The target is a response regulator receiver protein from Desulfovibrionaceae, or possibly one domain of it. Its site combines helix and strand surfaces, with hydrophobic side chains bordered by charged ones.

Target sequence: MSNKEISEMKLLVAEDSRPVMLVLKTYIKQLGIEPEYAESGTVAFDKLSSNKFDLAFMDVHMPEMDGREVVSRVREDGTTIPIIAMTTGDDPELLVSCLDAGYNSFLLKPIQKDELTQIIIKFHKKMN

The starting design is a 63-residue, three-helix minibinder: MTPEQREKIRLILAWWMEKAAKAKSKRTKKRLKKEVMKEWYDQFTPAQIAQGVLEFAQELADL

Here is the predicted structure of the unmutated complex.
């Protein structure tokens, strides 16, 4: 079986801030990836339930459904892909609750291109 | 933060994650989390705890 190219990764980005989403889109497209987007927890849940993804980046605080609720529910449904929390990283109780919900790691806001890129590269390598 | 402090935070977190995975109710999970947070706050600042959790999550992601 051939290894998947990084540009073939199926990414979901769940972020309700449009300016932040634009920045993330710019960084991810520089790797040749066209990600799917979700502007709310409800949309993120629907997409994760309906489509197969390799990696997701998910804001913790989102309207309608909190990111922790989204993650907990998709894990109960059997989803095992890595899901990366996007958060400020300054609240230890929040960080622990994210791990408890099933997030795998963190990407700290404000999101830096190098950190986002390194996480994508790392999980691409683990797939192959 | 000293290597010893970092290691203690990591061991407590690893213990909690194992116990939480085996817990049969949400109430038990909530109680375990409160106990761990109390023990951590007795010994560490919020910033130290946050750093330790972030480092541990990074290590898990590397495996």
């Amino acid at each position: 079986m051939s290894n998947k190219e990084i540009s073939e990764m199926k990414l979901l980005v769940a972020e309700d801030s449009r300016p932040v989403m634009l920045v993330l889109k710019t960084y991810i497209k520089q790797l040749g990836i066209e990600p799917e987007y979700a502007e709310s927890g409800t949309v993120a849940f629907d997409k994760l339930s309906s489509n197969k993804f390799d990696l997701a980046f998910m804001d913790v605080h989102m309207p309608e459904m909190d990111g922790r609720e989204v993650v907990s529910r998709v894990r109960e449904d059997g989803t095992t892909i890595p899901i990366i929390a996007m958060t400020t990283g300054d609240d230890p109780e929040l960080l622990v609750s994210c791990l408890d919900a099933g997030y795998n790691s963190f990407l700290l806001k404000p999101i830096q291109k190098d950190e986002l890129t390194q996480i994508i590269i790392k999980f691409h390598k683990k797939m192959n | 933060m000293t290597p010893e402090q970092r290691e203690k935070i990591r061991l407590i977190l690893a213990w909690w994650m194992e116990k939480a995975a085996k817990a049969k109710s949400k109430r038990t999970k909530k109680r375990l989390k409160k106990e761990v947070m109390k023990e951590w706050y007795d010994q560490f600042t919020p910033a130290q705890i946050a750093q330790g959790v972030l480092e541990f999550a990074q290590e898990l992601a590397d495996l």

All structures and outcomes here are computed rather than measured. At the start, binder helices 1 and 2 meet the target helix carrying P92, E93, V96 and D100, while helix 3 runs from target P92 across L95, F106 and L108 to K122 and K126. Each variant is built on and compared with the best design so far, called the template.

As for M37R/A61E, the binder is predicted to end up binding worse. In the template, M37 on helix 2 rests against target P92 and E93, and A61 on helix 3 makes a backbone hydrogen bond to target K126. The variant has no reliable pose, and neither new charge can be blamed alone.

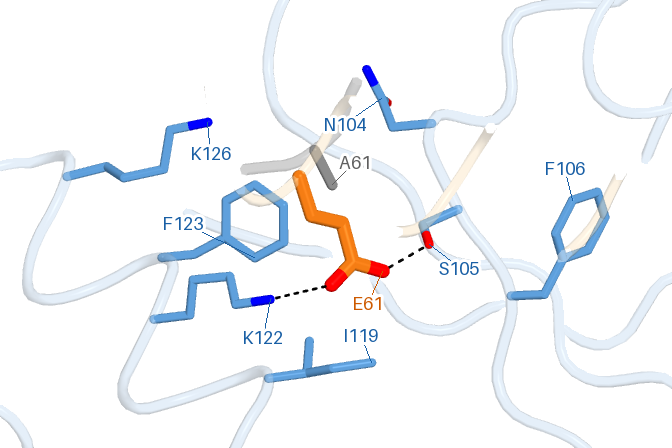
A61E near target F106, K122 and K126, with the old side chain gray, the new one orange and target residues blue. These views use one predicted model apiece and draw its polar contacts as dashes; the text goes by what most predictions agree on, which may be fewer bonds.

Introduced into this binder, Y41K/L54N is a large setback for predicted binding. Y41 on helix 2 originally touches target P92, and L54 on helix 3 nestles among target L95, F106 and L108. The new pose is uncertain, but both edits replace a hydrophobic surface with something more polar.

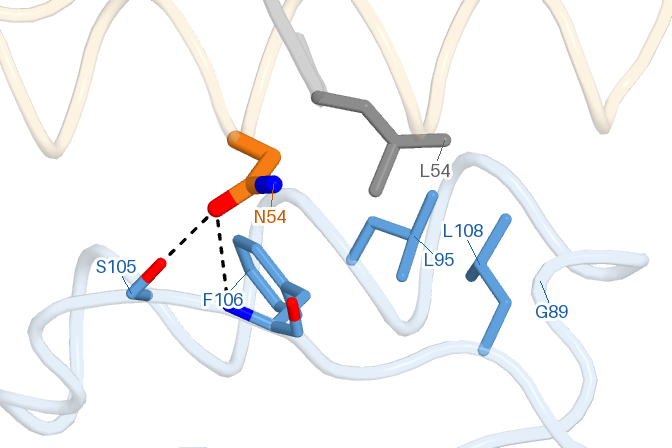
L54N beside target L95, F106 and L108.

Introducing P46L lowers the binder's computed affinity. P46 on helix 3 lies against target P92, and the leucine variant cannot be placed with confidence. Proline's compact, rigid ring may suit both that contact and the start of the helix.

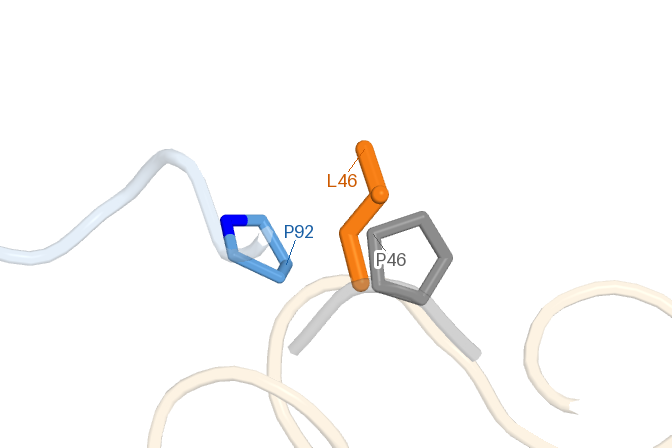
P46L opposite target P92.

All told, the L54D variant is expected to bind far more weakly. It gives no dependable pose, but it does isolate position 54. Replacing leucine with a carboxylate, which is costly to strip of water, probably spoils the fit to target L95, F106 and L108.

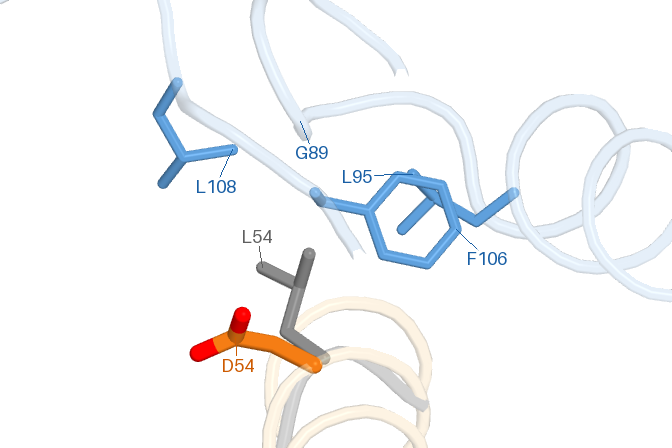
L54D laid onto the template's pose, near target L95, F106 and L108.

As for A57F, modelled binding ends up far worse. The methyl group of A57 on helix 3 meets target F106, while the position of the new ring is unsettled. A bulky hydrophobic group may be hard to accommodate here.

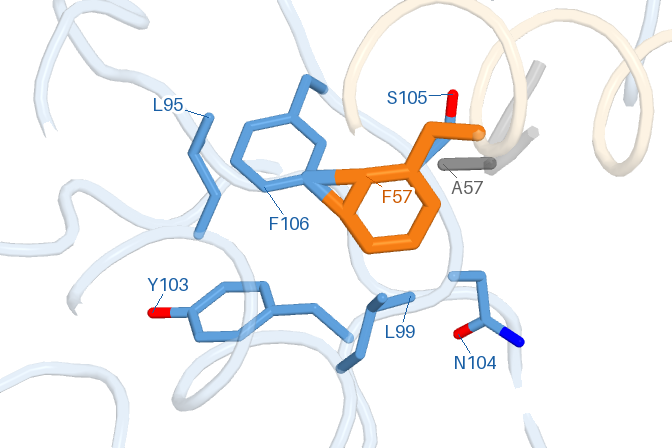
A57F among target L95, L99 and F106.

Introduced together, I49V/L63H is a neutral change for predicted binding, and the starting design remains the template. Valine on helix 3 keeps isoleucine's contact with target P92, and the terminal histidine, like leucine, only grazes target K126.

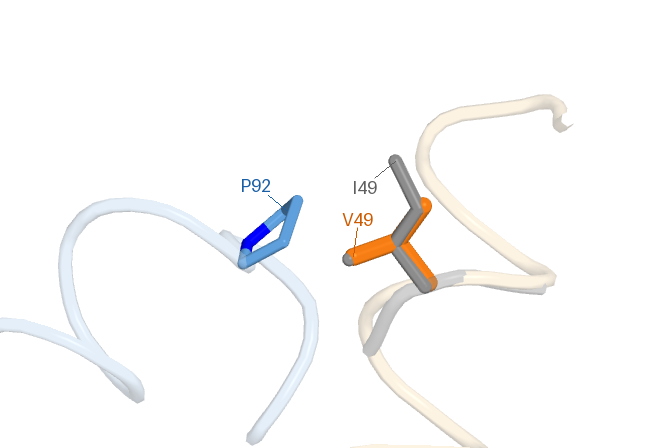
I49V next to target P92.

Introducing A20R greatly raises predicted affinity, and this variant becomes the template. Alanine on helix 1 hardly reaches target D100. Arginine lies against it, forms a salt bridge with its side chain and hydrogen-bonds to its backbone. Elsewhere, binder W16 gains target L99, while binder Y41 eases off P92.

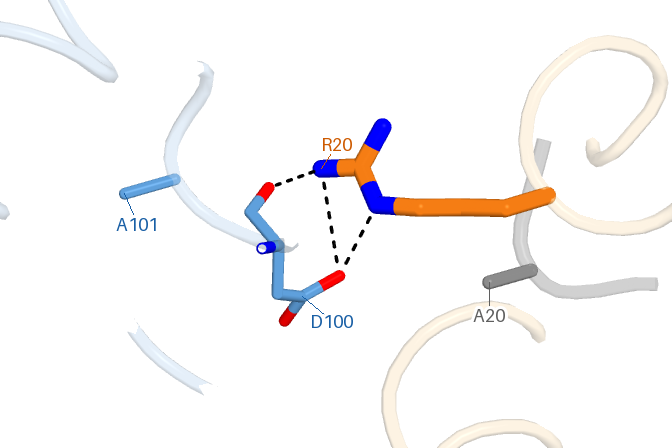
A20R beside target D100 and A101.

All told, the R20M variant is predicted to bind far more weakly. Methionine still touches target D100 but makes neither polar bond, and binder W16 and K33 lose target L99 and V96, respectively. This suggests that arginine's charged, hydrogen-bonding tip matters more than length alone.

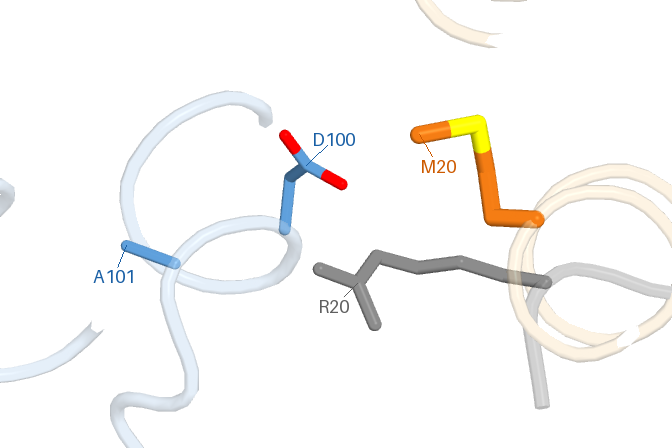
R20M beside target D100 and A101.

As for A57Y/L63D, the binder is expected to bind far worse. Tyrosine adds target L99 to the F106 contact, while the terminal aspartate finds no lasting partner. Binder Y41 regains target P92 as A50 loses it, hinting that helix 3 shifts, though the two edits' effects cannot be separated.

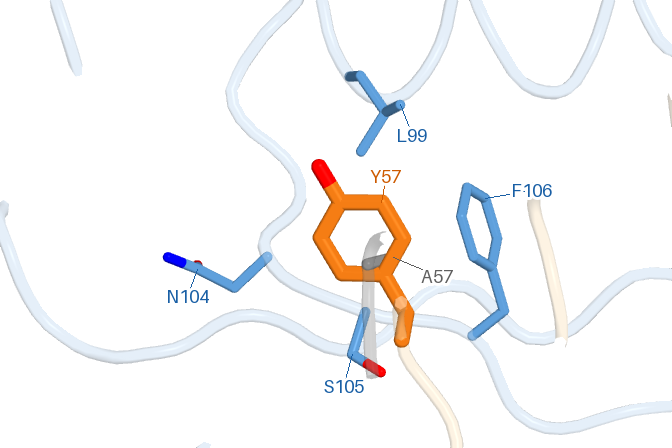
A57Y near target L99 and F106.

Introduced alone, A57M is a large setback for computed binding. Methionine also reaches both target L99 and F106, so the added contact does not explain the result. As with the aromatic rings, hydrophobic bulk may keep helix 3 from seating well.

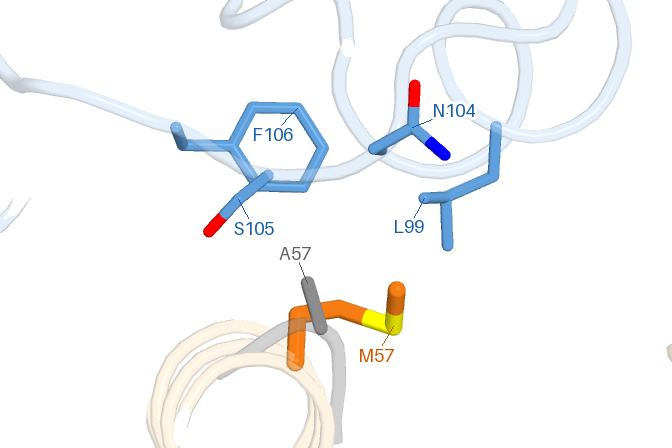
A57M near target L99 and F106.

Introducing L63W lowers modelled affinity. The binder's last residue goes from brushing target K126 to making a backbone hydrogen bond with it, which leaves the decline unexplained.

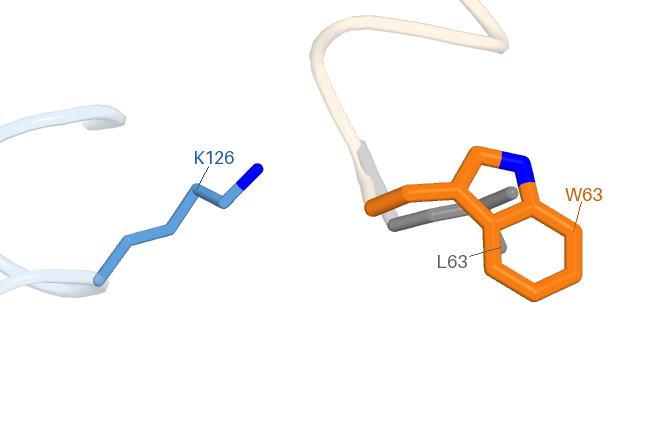
L63W alongside target K126.

All told, the W16V/K26Y variant binds far more weakly in the prediction. In the template, W16 on helix 1 covers target V96, L99 and D100, and K26 on helix 2 forms a salt bridge with target E76. No trustworthy pose emerges. Valine is much smaller and tyrosine is uncharged, so either edit could be responsible.

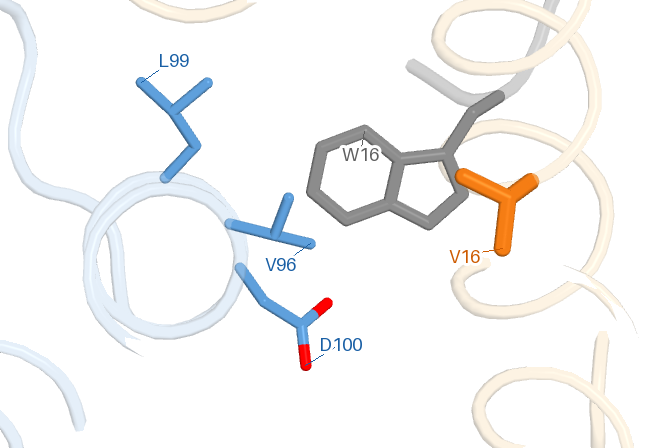
W16V facing target V96, L99 and D100.

As for K33Q, predicted binding ends up worse. Lysine on helix 2 touches target V96 and forms a salt bridge with D100. Glutamine keeps V96 and hydrogen-bonds to the backbone of target E93, apparently too little to make up for leaving D100.

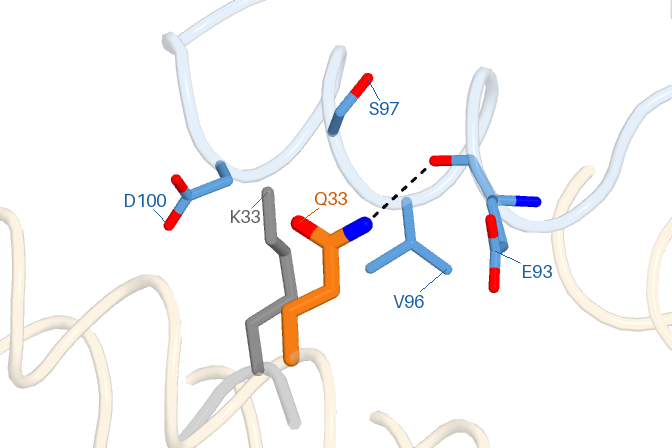
K33Q among target E93, V96 and D100.

Introduced into the template, A50F is a setback for expected binding. Alanine on helix 3 meets only target P92, whereas phenylalanine spreads over G89 through P92, L95 and L108. Binder L54 loses target L95, so the ring may gain its contacts by displacing a better one.

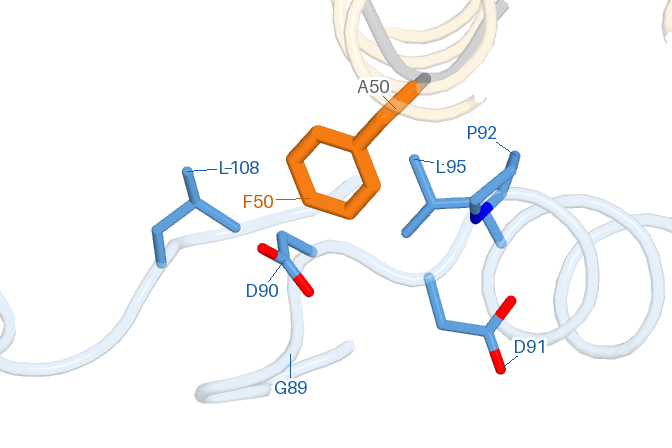
A50F against target G89 through P92, L95 and L108.

Introducing V53I/A57K leaves predicted affinity about the same, and neither edit is kept. On helix 3, isoleucine retains target L95 but gives up L99 and F106. Lysine exchanges target F106 for a backbone hydrogen bond to S105 and a salt bridge with E115. Binder Y41, L60 and A61 also pick up contacts, so gains may offset losses. Unlike the large hydrophobic residues tried at 57, lysine has a charged tip that finds a partner, which may be why it is tolerated in this pair.

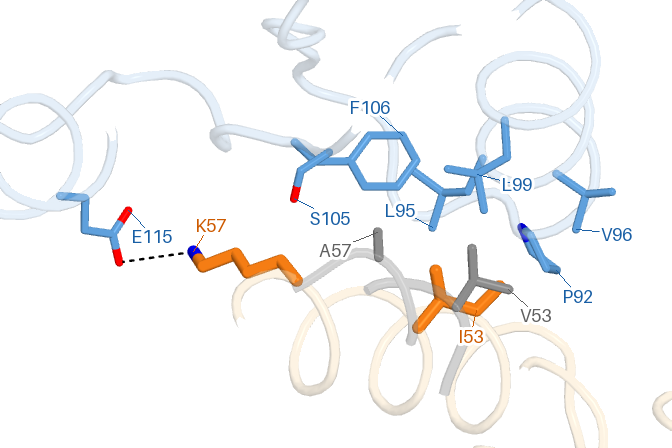
V53I/A57K with target L95, L99, S105, F106 and E115.

All told, the Y41R variant is predicted to bind more strongly, and it becomes the template. Tyrosine on helix 2 only skims target P92 and E93, and arginine holds no stable contact, so the contacts do not account for the gain. Longer-range attraction to the target's acidic residues is one possibility.

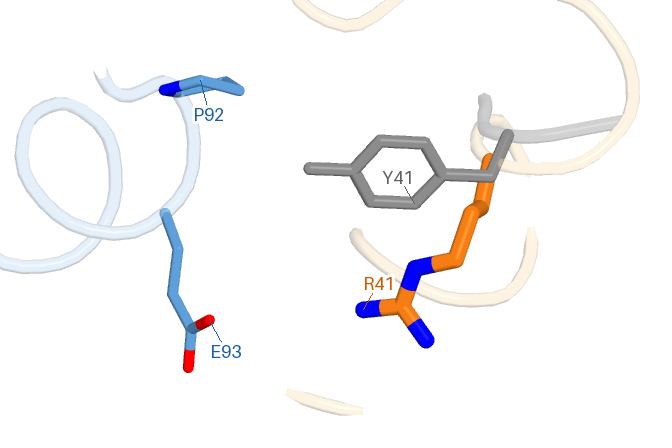
Y41R near target P92 and E93.

As for W15R/W40L, modelled binding ends up far better, and both edits are kept. Position 15 on helix 1 has no persistent target contact before or after. On helix 2, leucine only brushes target V96, where tryptophan rests against it. Binder R41 now forms a salt bridge with target E93 and binder F56 reaches L99, while binder K33 loses V96. Removing bulk may let the helices settle differently, but neither edit can be credited alone.

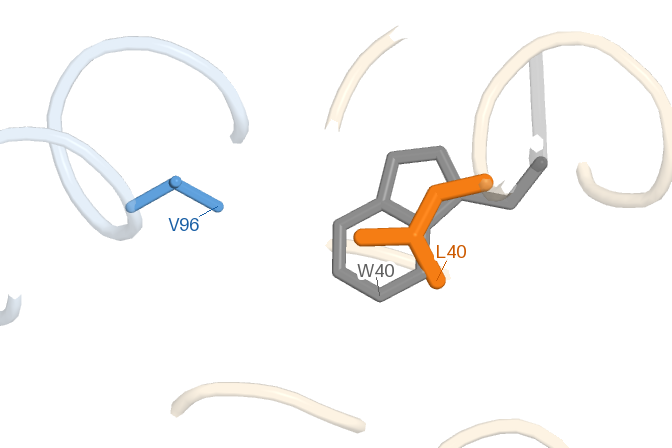
W40L beside target V96.

The best design overall carries W15R/A20R/W40L/Y41R, has a confidently modelled interface and is predicted to bind far better than the start: MTPEQREKIRLILARWMEKRAKAKSKRTKKRLKKEVMKELRDQFTPAQIAQGVLEFAQELADL

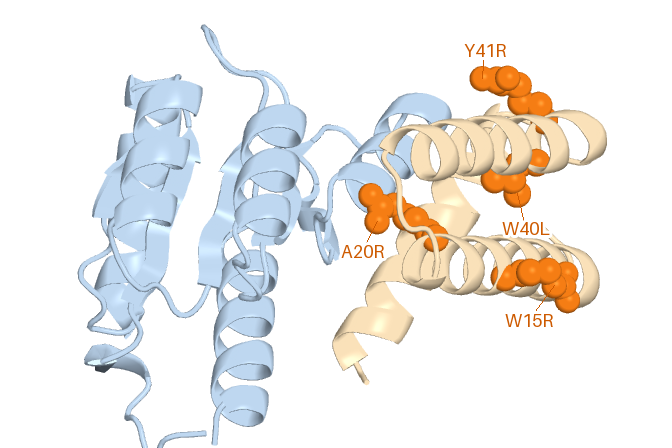
The final complex, with the target pale blue, the binder pale orange and side chains that differ from the start as orange spheres.

Against this target, the predictions favor a closely fitted hydrophobic center. Binder W16 lays a broad ring over target V96 and L99, while binder V53, L54, F56 and A57 together cover target L95, L99, F106 and L108. Around target P92, they favor proline at binder position 46 and alanine at 50, with isoleucine or valine at 49.

At the rim, they favor complementary charge, most clearly arginine at binder position 20 against target D100, with binder K33 alongside. Binder R41, K26 and D62 pair with target E93, E76 and K122, respectively, and R15 with L40 is preferred to the two tryptophans. The predictions argue against an acidic or otherwise polar residue at 54, large hydrophobic side chains at 50 or 57, tryptophan at 63, and removing the positive charges that face target D100.